# Fitting an antibody to a Streptomyces DUF6415 protein

The binder covers one face of a helix and the loop leading into it, a surface that mixes aromatic, polar and charged side chains. That surface belongs to a DUF6415 family natural product biosynthesis protein from Streptomyces.

Target sequence, possibly one domain of the protein: MNAADCPRPPSRLPALMTGDIPPLDLVTIRATARRALTERPQAMPRAEEIREITLTLRGHLELMLTEARERDGQEPGTTQWYRWTALIERTRTELDTGSGSGLYSAFTHMQALARTTNALVDFLDE

Starting antibody Fv, heavy and light variable domains: VH: QVQLQQSGPRLVRPSQTLSLTCAISGDSITSENVLWSWIRQSPSRGLEWLGRTFYYGRWNNDYAVSVKSRITVNPDTSRNQFTLQLNSVTPEDTALYYCARLKIRDYGPAFDYWGQGTLVTVSS VL: QSALTQPASVSGSPGQSITISCTGTSSDIGFNDSVTWYQQHPDKAPKVLLYYVNIRASGVSSRFSGSKSGNTASLTISGLQAEDQADYHCSSLDSNGNDVFGGGTKLTVL

This is the structural model for those sequences.
Amino acid sequence: MNAADCPRPPSRLPALMTGDIPPLDLVTIRATARRALTERPQAMPRAEEIREITLTLRGHLELMLTEARERDGQEPGTTQWYRWTALIERTRTELDTGSGSGLYSAFTHMQALARTTNALVDFLDE
Amino acid sequence: QVQLQQSGPRLVRPSQTLSLTCAISGDSITSENVLWSWIRQSPSRGLEWLGRTFYYGRWNNDYAVSVKSRITVNPDTSRNQFTLQLNSVTPEDTALYYCARLKIRDYGPAFDYWGQGTLVTVSS
Amino acid sequence: QSALTQPASVSGSPGQSITISCTGTSSDIGFNDSVTWYQQHPDKAPKVLLYYVNIRASGVSSRFSGSKSGNTASLTISGLQAEDQADYHCSSLDSNGNDVFGGGTKLTVL
């Protein structure tokens, strides 16, 4: 990437949250992540609940990845470019990874997706 | 699996140009999320990053301030390799030179593969 | 001089814990969490131990841990073993996205 400029017009997070394109519902997305990260010492969530939250988080992550790529105005080699690139790679890796076998593995995977969701929301809010 | 193989002269006279080559196997020089770097090591300065080349939409280069006026790092996509040229060398450029891959991982970058090292002596 | 400051040497006995510091500025260590630690045995290239302050690379023992406070990062090795005898290097990204290294620390296991 050319160090002088980003290759496309700067994206604005507020601009994508207004106008002709429906904005990302970051409140709902954060709420989904919060549900996934709530500790339940007495009981593991049921498998169907884990599956439902996982599918919702995967949908949120796919949507946010599309938004992040359309806003990719980071100058290559900069600190912000490194942070963004690492987060995108983490997100892609987690989306390509299955839940594993068993309830605990699925729960752990759900929580990993939730943490990545929060990180991506935070980056998009910057 | 990824291997970086260095080649180049081990003795260079002052005022001449130091040239080293790093050949890549097990990865592509145009791979996204990697930066191809040169690092040198001496007892007095430890490890010192010199510069890099990487492909992100187009070729990008960055150089350390200390050598910026004398350094060039070039990719060669046809041979899957990259080179270091350091002009106007002095004895202070005597060091063990490494090429290395900086991989941007899931939380941040790290130099995960290094060449074998080339000890370059700059002397009359 | 190196951009990041490390002690030149540290020593410890088997079973002890030791800590190696890496001090930079607000433009590198203090600017972001892209801190990496490398282990280098004699005549070998460096190997990644930790990245992003405290994430262990694959296959690295949990005896290696990292932390950061302000402009100083730290590598801690617990349960010191003979094979830990090596040089240790810290690195960071500076505010321009360029790599900076410490001067290295020689660890001697007594």

Binder residues are labelled heavy or light, and all others belong to the target. Numbering runs sequentially along each chain. Every structure here, and every gain, loss or tie, is a computed estimate rather than a measurement. Each trial mutates the incumbent, the best design so far, and is compared with it.

## Trial 1

What does heavy Asp106Glu, in CDR-H3, do to the starting design?

Result: Predicted affinity increases greatly, and this variant becomes the incumbent. The starting design cannot be placed reliably on the target, whereas heavy Glu106 rests against Arg90 and Thr93 on the helix and hydrogen-bonds to Thr93. The charge is unchanged, so the gain probably comes from fit: an acidic group here may need the extra methylene to reach its partner.

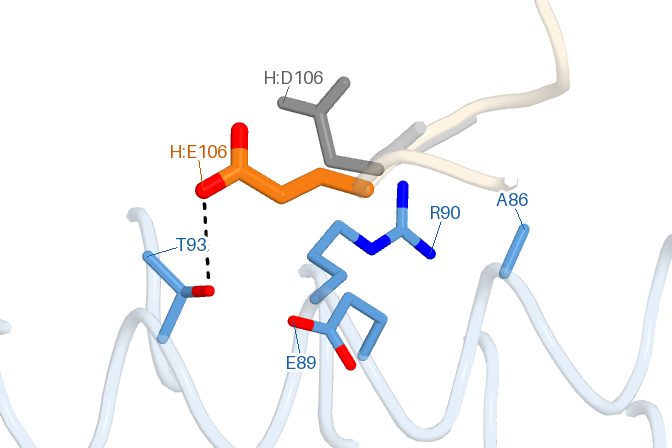
Heavy Asp106Glu, with the old side chain gray, the new one orange, and target Ala86, Glu89, Arg90 and Thr93 blue. In every panel, a dashed line is a polar contact in that particular model; the text goes by what most predictions agree on, which may be fewer bonds.

## Trial 2

How does heavy Glu106Pro + light Asn98Leu compare?

Result: The pair is predicted to boost binding and is carried forward. Heavy Pro106 gives up the hydrogen bond to Thr93 and lies against Glu89 and Arg90, while heavy Tyr56 gains a hydrogen bond to Asp72. Light position 98, in CDR-L3, has no lasting contact before or after. Proline may stiffen CDR-H3 in a useful shape, but neither mutation is tested alone.

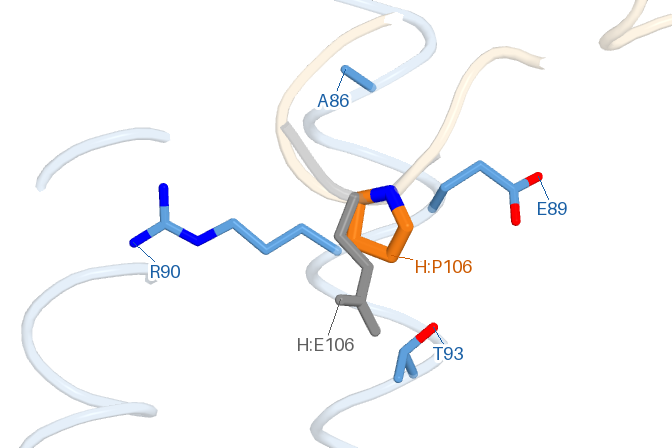
Heavy Glu106Pro beside target Ala86, Glu89, Arg90 and Thr93.

## Trial 3

What follows from heavy Leu35Lys in CDR-H1?

Result: The modelled interaction gets much weaker, so the incumbent stays. Heavy Leu35 sits against the aromatic residues Trp81 and Tyr82, and with lysine the antibody no longer has a dependable placement. Burying a charge beside those rings is probably costly.

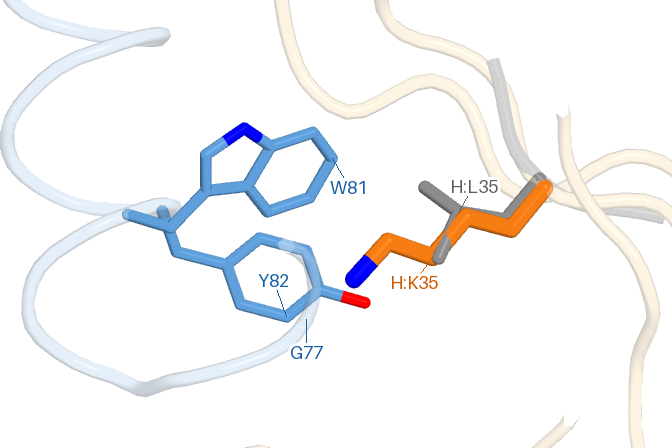
Heavy Leu35Lys laid onto the earlier design's pose, with target Gly77, Trp81 and Tyr82.

## Trial 4

What happens when heavy Asn60Asp + light Asn96Asp turns amides into acids?

Result: Predicted affinity is about the same, and neither mutation is kept. Heavy position 60, in CDR-H2, loosens its contact with Pro76. Light position 96, in CDR-L3, still grazes Gly77 and Thr78 but no longer Thr79, and heavy Asn33 loses its hydrogen bond to Glu89. The new charges may be tolerated because they remain exposed to water.

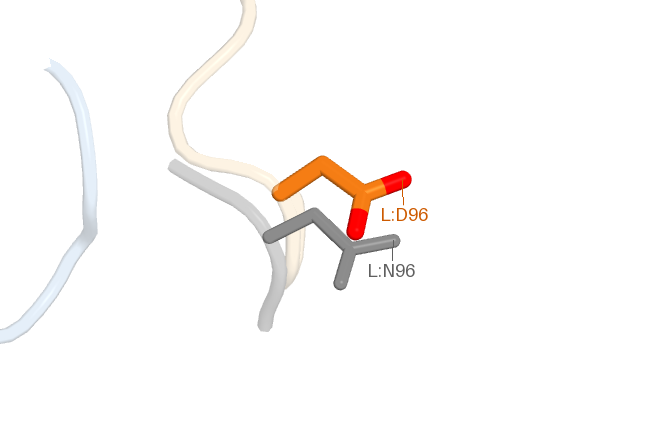
Light Asn96Asp, with no target residue near enough to be drawn.

## Trial 5

How does heavy Arg105Leu + light Phe31Ser + light Ser34Phe fare?

Result: The combination is favored by the calculation and becomes the incumbent. In CDR-L1, light Ser34 has no stable contact, but light Phe34 lies against Thr79, Tyr82 and Arg83. Light position 31 trades its contact with Thr79 for a backbone hydrogen bond to Arg83. Heavy position 105, in CDR-H3, only brushes Ala86 and Glu89 with either side chain. A better-placed aromatic ring plausibly explains the gain, though its share is not isolated.

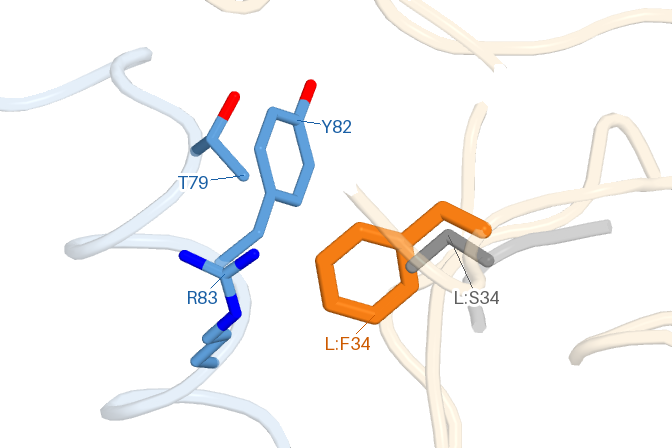
Light Ser34Phe with target Thr79, Tyr82 and Arg83.

## Trial 6

What is the effect of heavy Pro106Gln + light Phe34Gly?

Result: Predicted affinity decreases sharply, and both mutations are dropped. Heavy Gln106 meets Glu89, Arg90 and Thr93, as proline does in the incumbent, but light Gly34 loses the ring's contacts with Thr79, Tyr82 and Arg83. Elsewhere, light Gly97 gains a backbone hydrogen bond to Tyr82, and heavy Tyr56 stops leaning on Asp72. The missing ring is a likely cause, although either mutation could also make its loop more flexible.

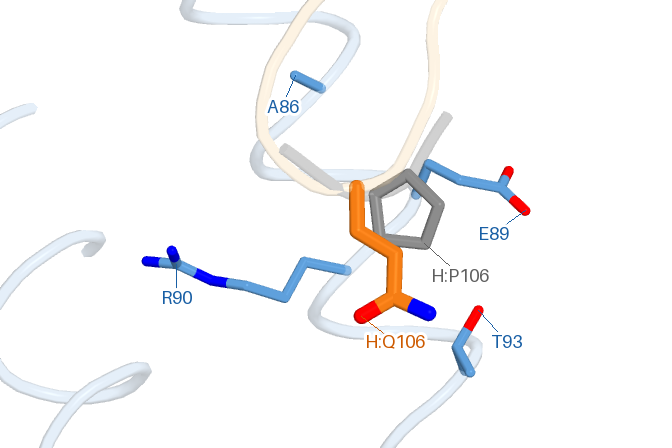
Heavy Pro106Gln near target Ala86, Glu89, Arg90 and Thr93.

## Trial 7

Where does light Asn32Ser, in CDR-L1, rank?

Result: It ranks about level with the incumbent and is not adopted. Asparagine and serine both merely skim Thr79 and Arg83, so exchanging these small polar side chains probably has little to disturb.

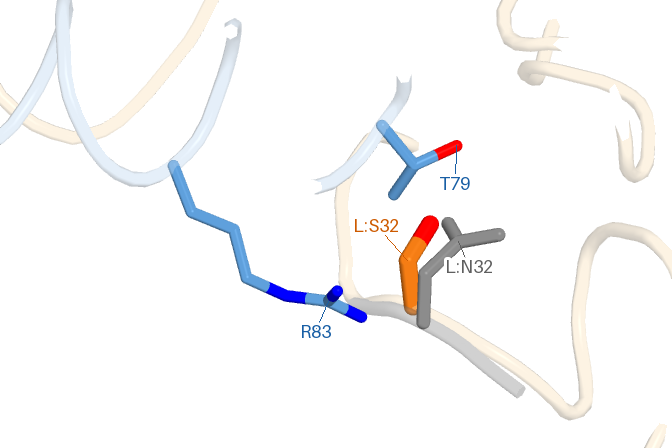
Light Asn32Ser beside target Thr79 and Arg83.

## Trial 8

What comes of heavy Leu35Val + heavy Phe54Leu?

Result: The modelled interaction holds steady, and the incumbent remains. Heavy Val35 retains the contacts with Trp81 and Tyr82. In CDR-H2, heavy Leu54 keeps Trp81 but loses Pro76, while heavy Arg52 settles against Gly77. Set beside the lysine of trial 3, this suggests that nonpolar character matters more than exact size at heavy position 35.

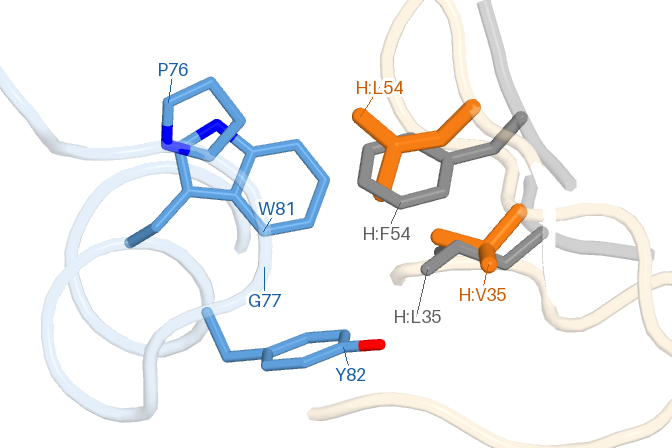
Heavy Leu35Val + heavy Phe54Leu with target Pro76, Gly77, Trp81 and Tyr82.

## Trial 9

What happens when heavy Tyr107Phe removes a hydroxyl from CDR-H3?

Result: Predicted binding is essentially unchanged, so tyrosine stays. Either ring lies against Arg90, which suggests that the hydroxyl is dispensable. Light Asp94 gains a backbone hydrogen bond to Thr79, and heavy Tyr56 no longer rests on Asp72.

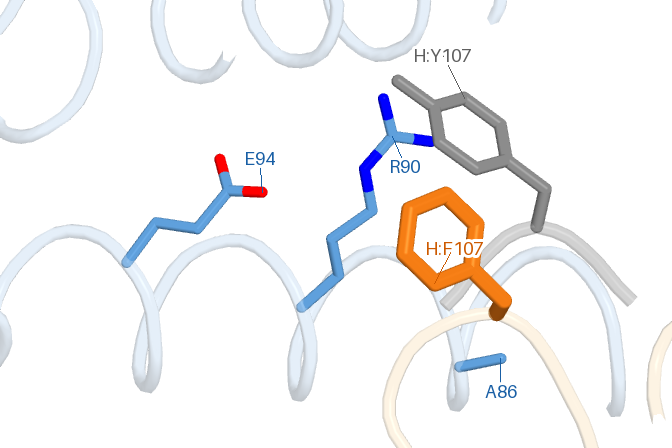
Heavy Tyr107Phe near target Ala86, Arg90 and Glu94.

## Trial 10

How does heavy Arg58Asn + light Phe34Pro compare?

Result: The pair is predicted to diminish binding and is set aside. Heavy position 58, in CDR-H2, loses its salt bridge to Glu75, and light Pro34 keeps none of the ring's contacts with Thr79, Tyr82 and Arg83. The backbone hydrogen bond from light Ser31 to Arg83 also goes, as does the close fit of heavy Tyr56 against Asp72. A new salt bridge from light Asp33 to Arg83 and a contact between heavy Asn33 and Thr85 apparently fail to compensate. Either mutation could be responsible.

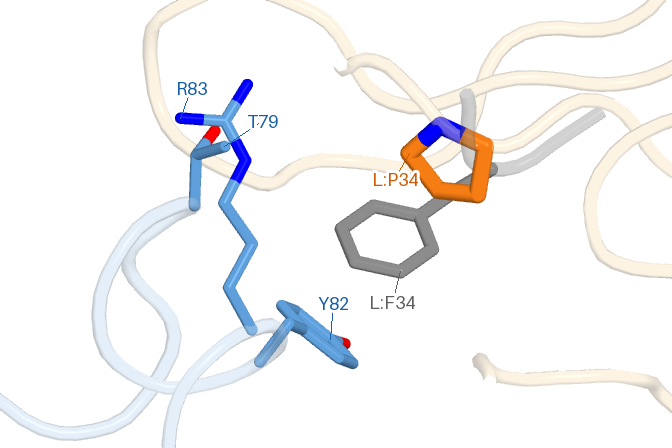
Light Phe34Pro with target Thr79, Tyr82 and Arg83.

## Trial 11

What does light Ser31Arg do?

Result: The calculation rates it about equal, and serine is retained. The hydrogen bond to Arg83 survives, probably because it comes from the binder's backbone, which serine and arginine can both supply. Heavy Tyr56 eases away from Asp72 at no evident cost.

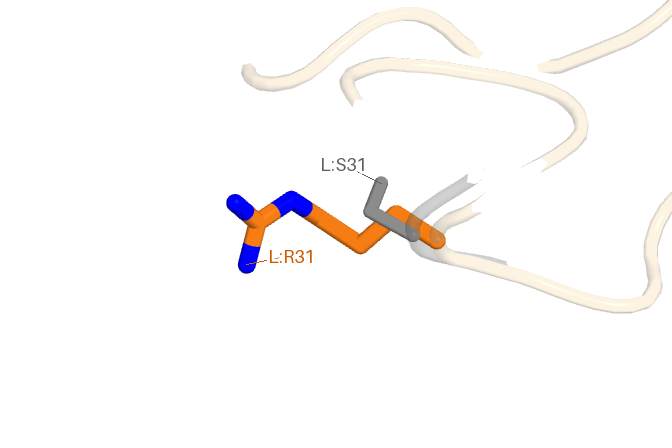
Light Ser31Arg, with no target residue close enough to appear.

## Trial 12

How does heavy Tyr56Phe, in CDR-H2, fare?

Result: Predicted affinity stays about where it is, and the incumbent stands. Phenylalanine still covers Pro76 and Trp81 but loses both the hydrogen bond and the close contact with Asp72. Heavy Asn33 gains a contact with Thr85. The link to Asp72 seems to add little, perhaps because water serves that acid equally well.

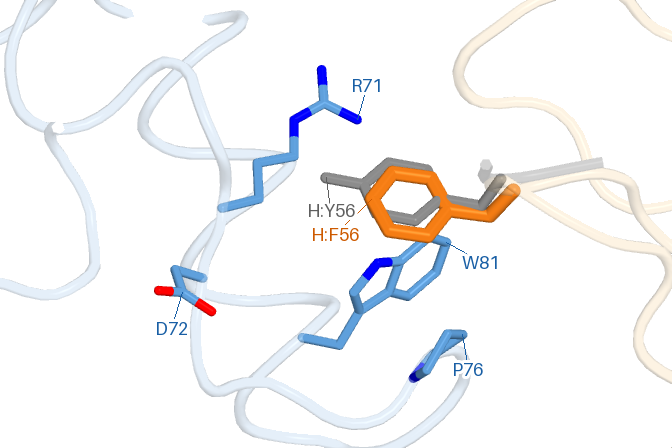
Heavy Tyr56Phe beside target Arg71, Asp72, Pro76 and Trp81.

## Trial 13

Where does heavy Pro106Leu + light Gly97Thr rank?

Result: It ranks worse and is not kept. Heavy Leu106 touches Glu89 and makes a backbone hydrogen bond to Arg90, but lacks proline's fit against Arg90 and Thr93. In CDR-L3, light Thr97 loses glycine's faint contacts with Gly77, Thr78, Thr79 and Tyr82. Heavy Asn33 reaches Thr85, while heavy Tyr56 loosens from Asp72 and light Ser31 loses its bond to Arg83. Proline and glycine have distinctive backbone preferences, so either replacement might reshape a loop.

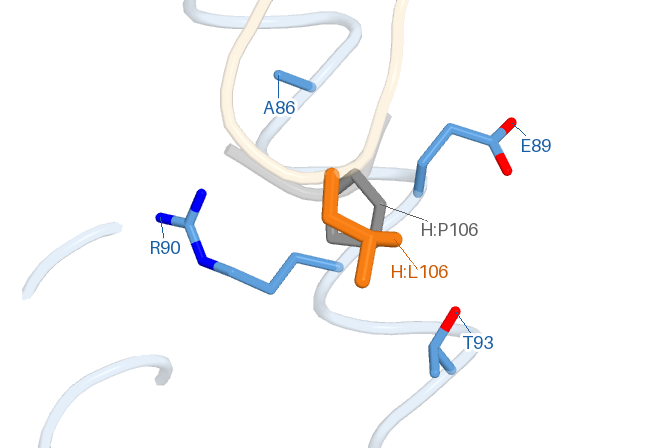
Heavy Pro106Leu with target Ala86, Glu89, Arg90 and Thr93.

## Trial 14

What is the effect of heavy Arg58Lys?

Result: The modelled interaction is about as strong as before, and arginine stays. Lysine loses the salt bridge to Glu75 and finds no other regular partner, so that bridge appears optional. This points toward light Phe34Pro as the larger problem in trial 10, although lysine preserves a positive charge that asparagine lacks.

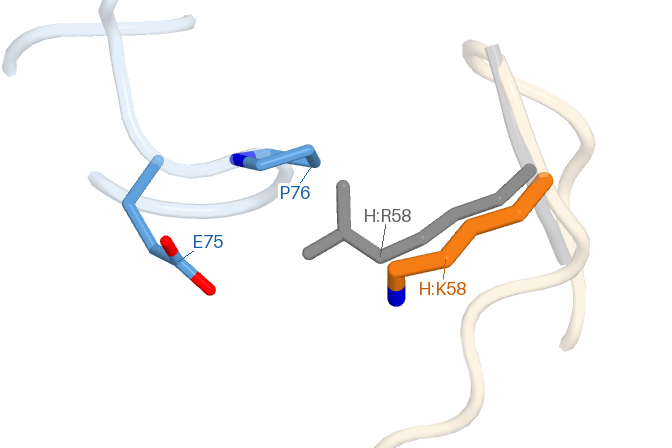
Heavy Arg58Lys near target Glu75 and Pro76.

## Trial 15

What follows from heavy Arg52Val + heavy Asn60Tyr + heavy Pro106Trp?

Result: The set is strongly disfavored by the calculation, and the incumbent remains. In CDR-H2, heavy Arg52 hydrogen-bonds to Tyr82 and the backbone of Gly77, whereas valine makes no lasting contact. Heavy Tyr60 preserves the contact with Pro76. Heavy Trp106 loses Glu89 but lies against Arg90 and Thr93, hydrogen-bonding to the latter. Light Asp94 gains a backbone hydrogen bond to Thr79, and heavy Tyr56 stops resting on Asp72. Losing the arginine's bonds may explain the fall, but so may the added aromatic bulk.

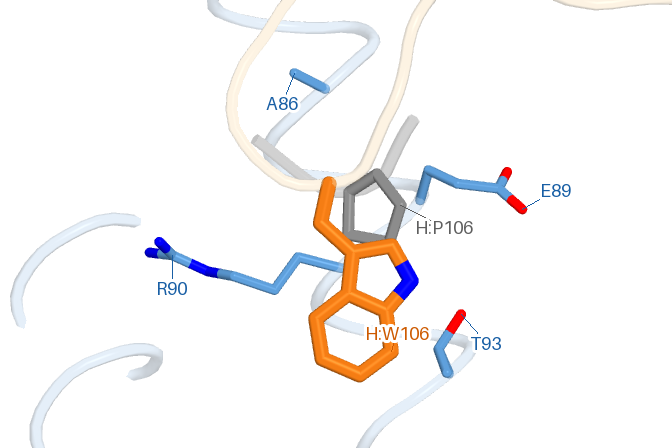
Heavy Pro106Trp beside target Ala86, Glu89, Arg90 and Thr93.

## Trial 16

What comes of heavy Tyr56Leu + heavy Pro109Met + light Asn96Ser?

Result: Predicted affinity decreases, so none is carried forward. Heavy Leu56 keeps Pro76 and Trp81 and loses Asp72, a loss tolerated in trial 12. Heavy Met109, in CDR-H3, still meets Tyr82, and light Ser96 still grazes Gly77 and Thr78. The contacts do not explain the decline, though removing an aromatic ring or a rigid proline might.

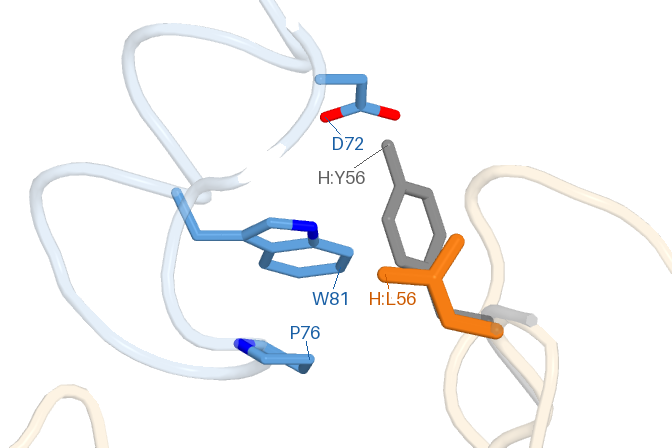
Heavy Tyr56Leu with target Asp72, Pro76 and Trp81.

## The resulting design

The best design overall is that of trial 5, which ranks far better than the start and has a confidently predicted interface. It differs from the start by heavy Arg105Leu + heavy Asp106Pro + light Phe31Ser + light Ser34Phe + light Asn98Leu.

Final sequence: VH: QVQLQQSGPRLVRPSQTLSLTCAISGDSITSENVLWSWIRQSPSRGLEWLGRTFYYGRWNNDYAVSVKSRITVNPDTSRNQFTLQLNSVTPEDTALYYCARLKILPYGPAFDYWGQGTLVTVSS VL: QSALTQPASVSGSPGQSITISCTGTSSDIGSNDFVTWYQQHPDKAPKVLLYYVNIRASGVSSRFSGSKSGNTASLTISGLQAEDQADYHCSSLDSNGLDVFGGGTKLTVL

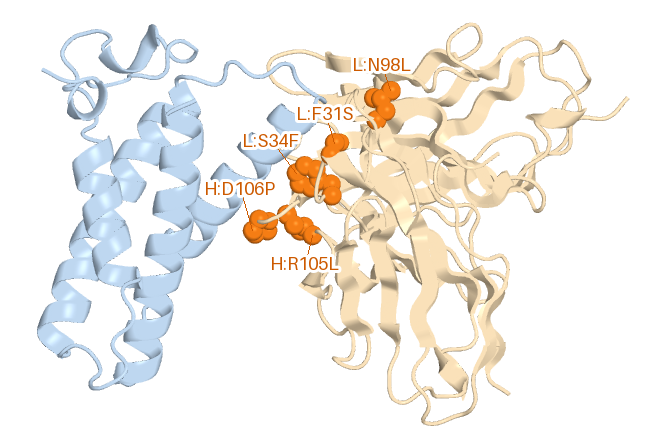
The whole final complex, with the target pale blue, the binder pale orange and side chains that differ from the start as orange spheres.

## What this target wants from a binder

The predictions favor a largely nonpolar cover over Trp81 and Tyr82, supplied by heavy Leu35, heavy Phe54, heavy Tyr56, heavy Leu102, heavy Ile104, heavy Pro109 and light Leu93. Smaller nonpolar residues are tolerated at heavy positions 35 and 54. An aromatic ring at light position 34 extends the cover to Thr79 and Arg83, and heavy Arg52 adds hydrogen bonds to Gly77 and Tyr82, though both are tested only in combinations.

Farther along the helix, the favored design sets heavy Pro106 against Glu89, Arg90 and Thr93, with tyrosine or phenylalanine at heavy position 107 against Arg90. The only isolated comparison at heavy position 106 strongly favors glutamate over aspartate, so proline's advantage is an inference. The polar links to Asp72 and Glu75 each appear optional, and light positions 31 and 32 allow some variety.

The predictions argue most directly against lysine at heavy position 35 and aspartate at heavy position 106. They also disfavor every tested combination that removes light Phe34, heavy Arg52, heavy Pro106 or heavy Pro109.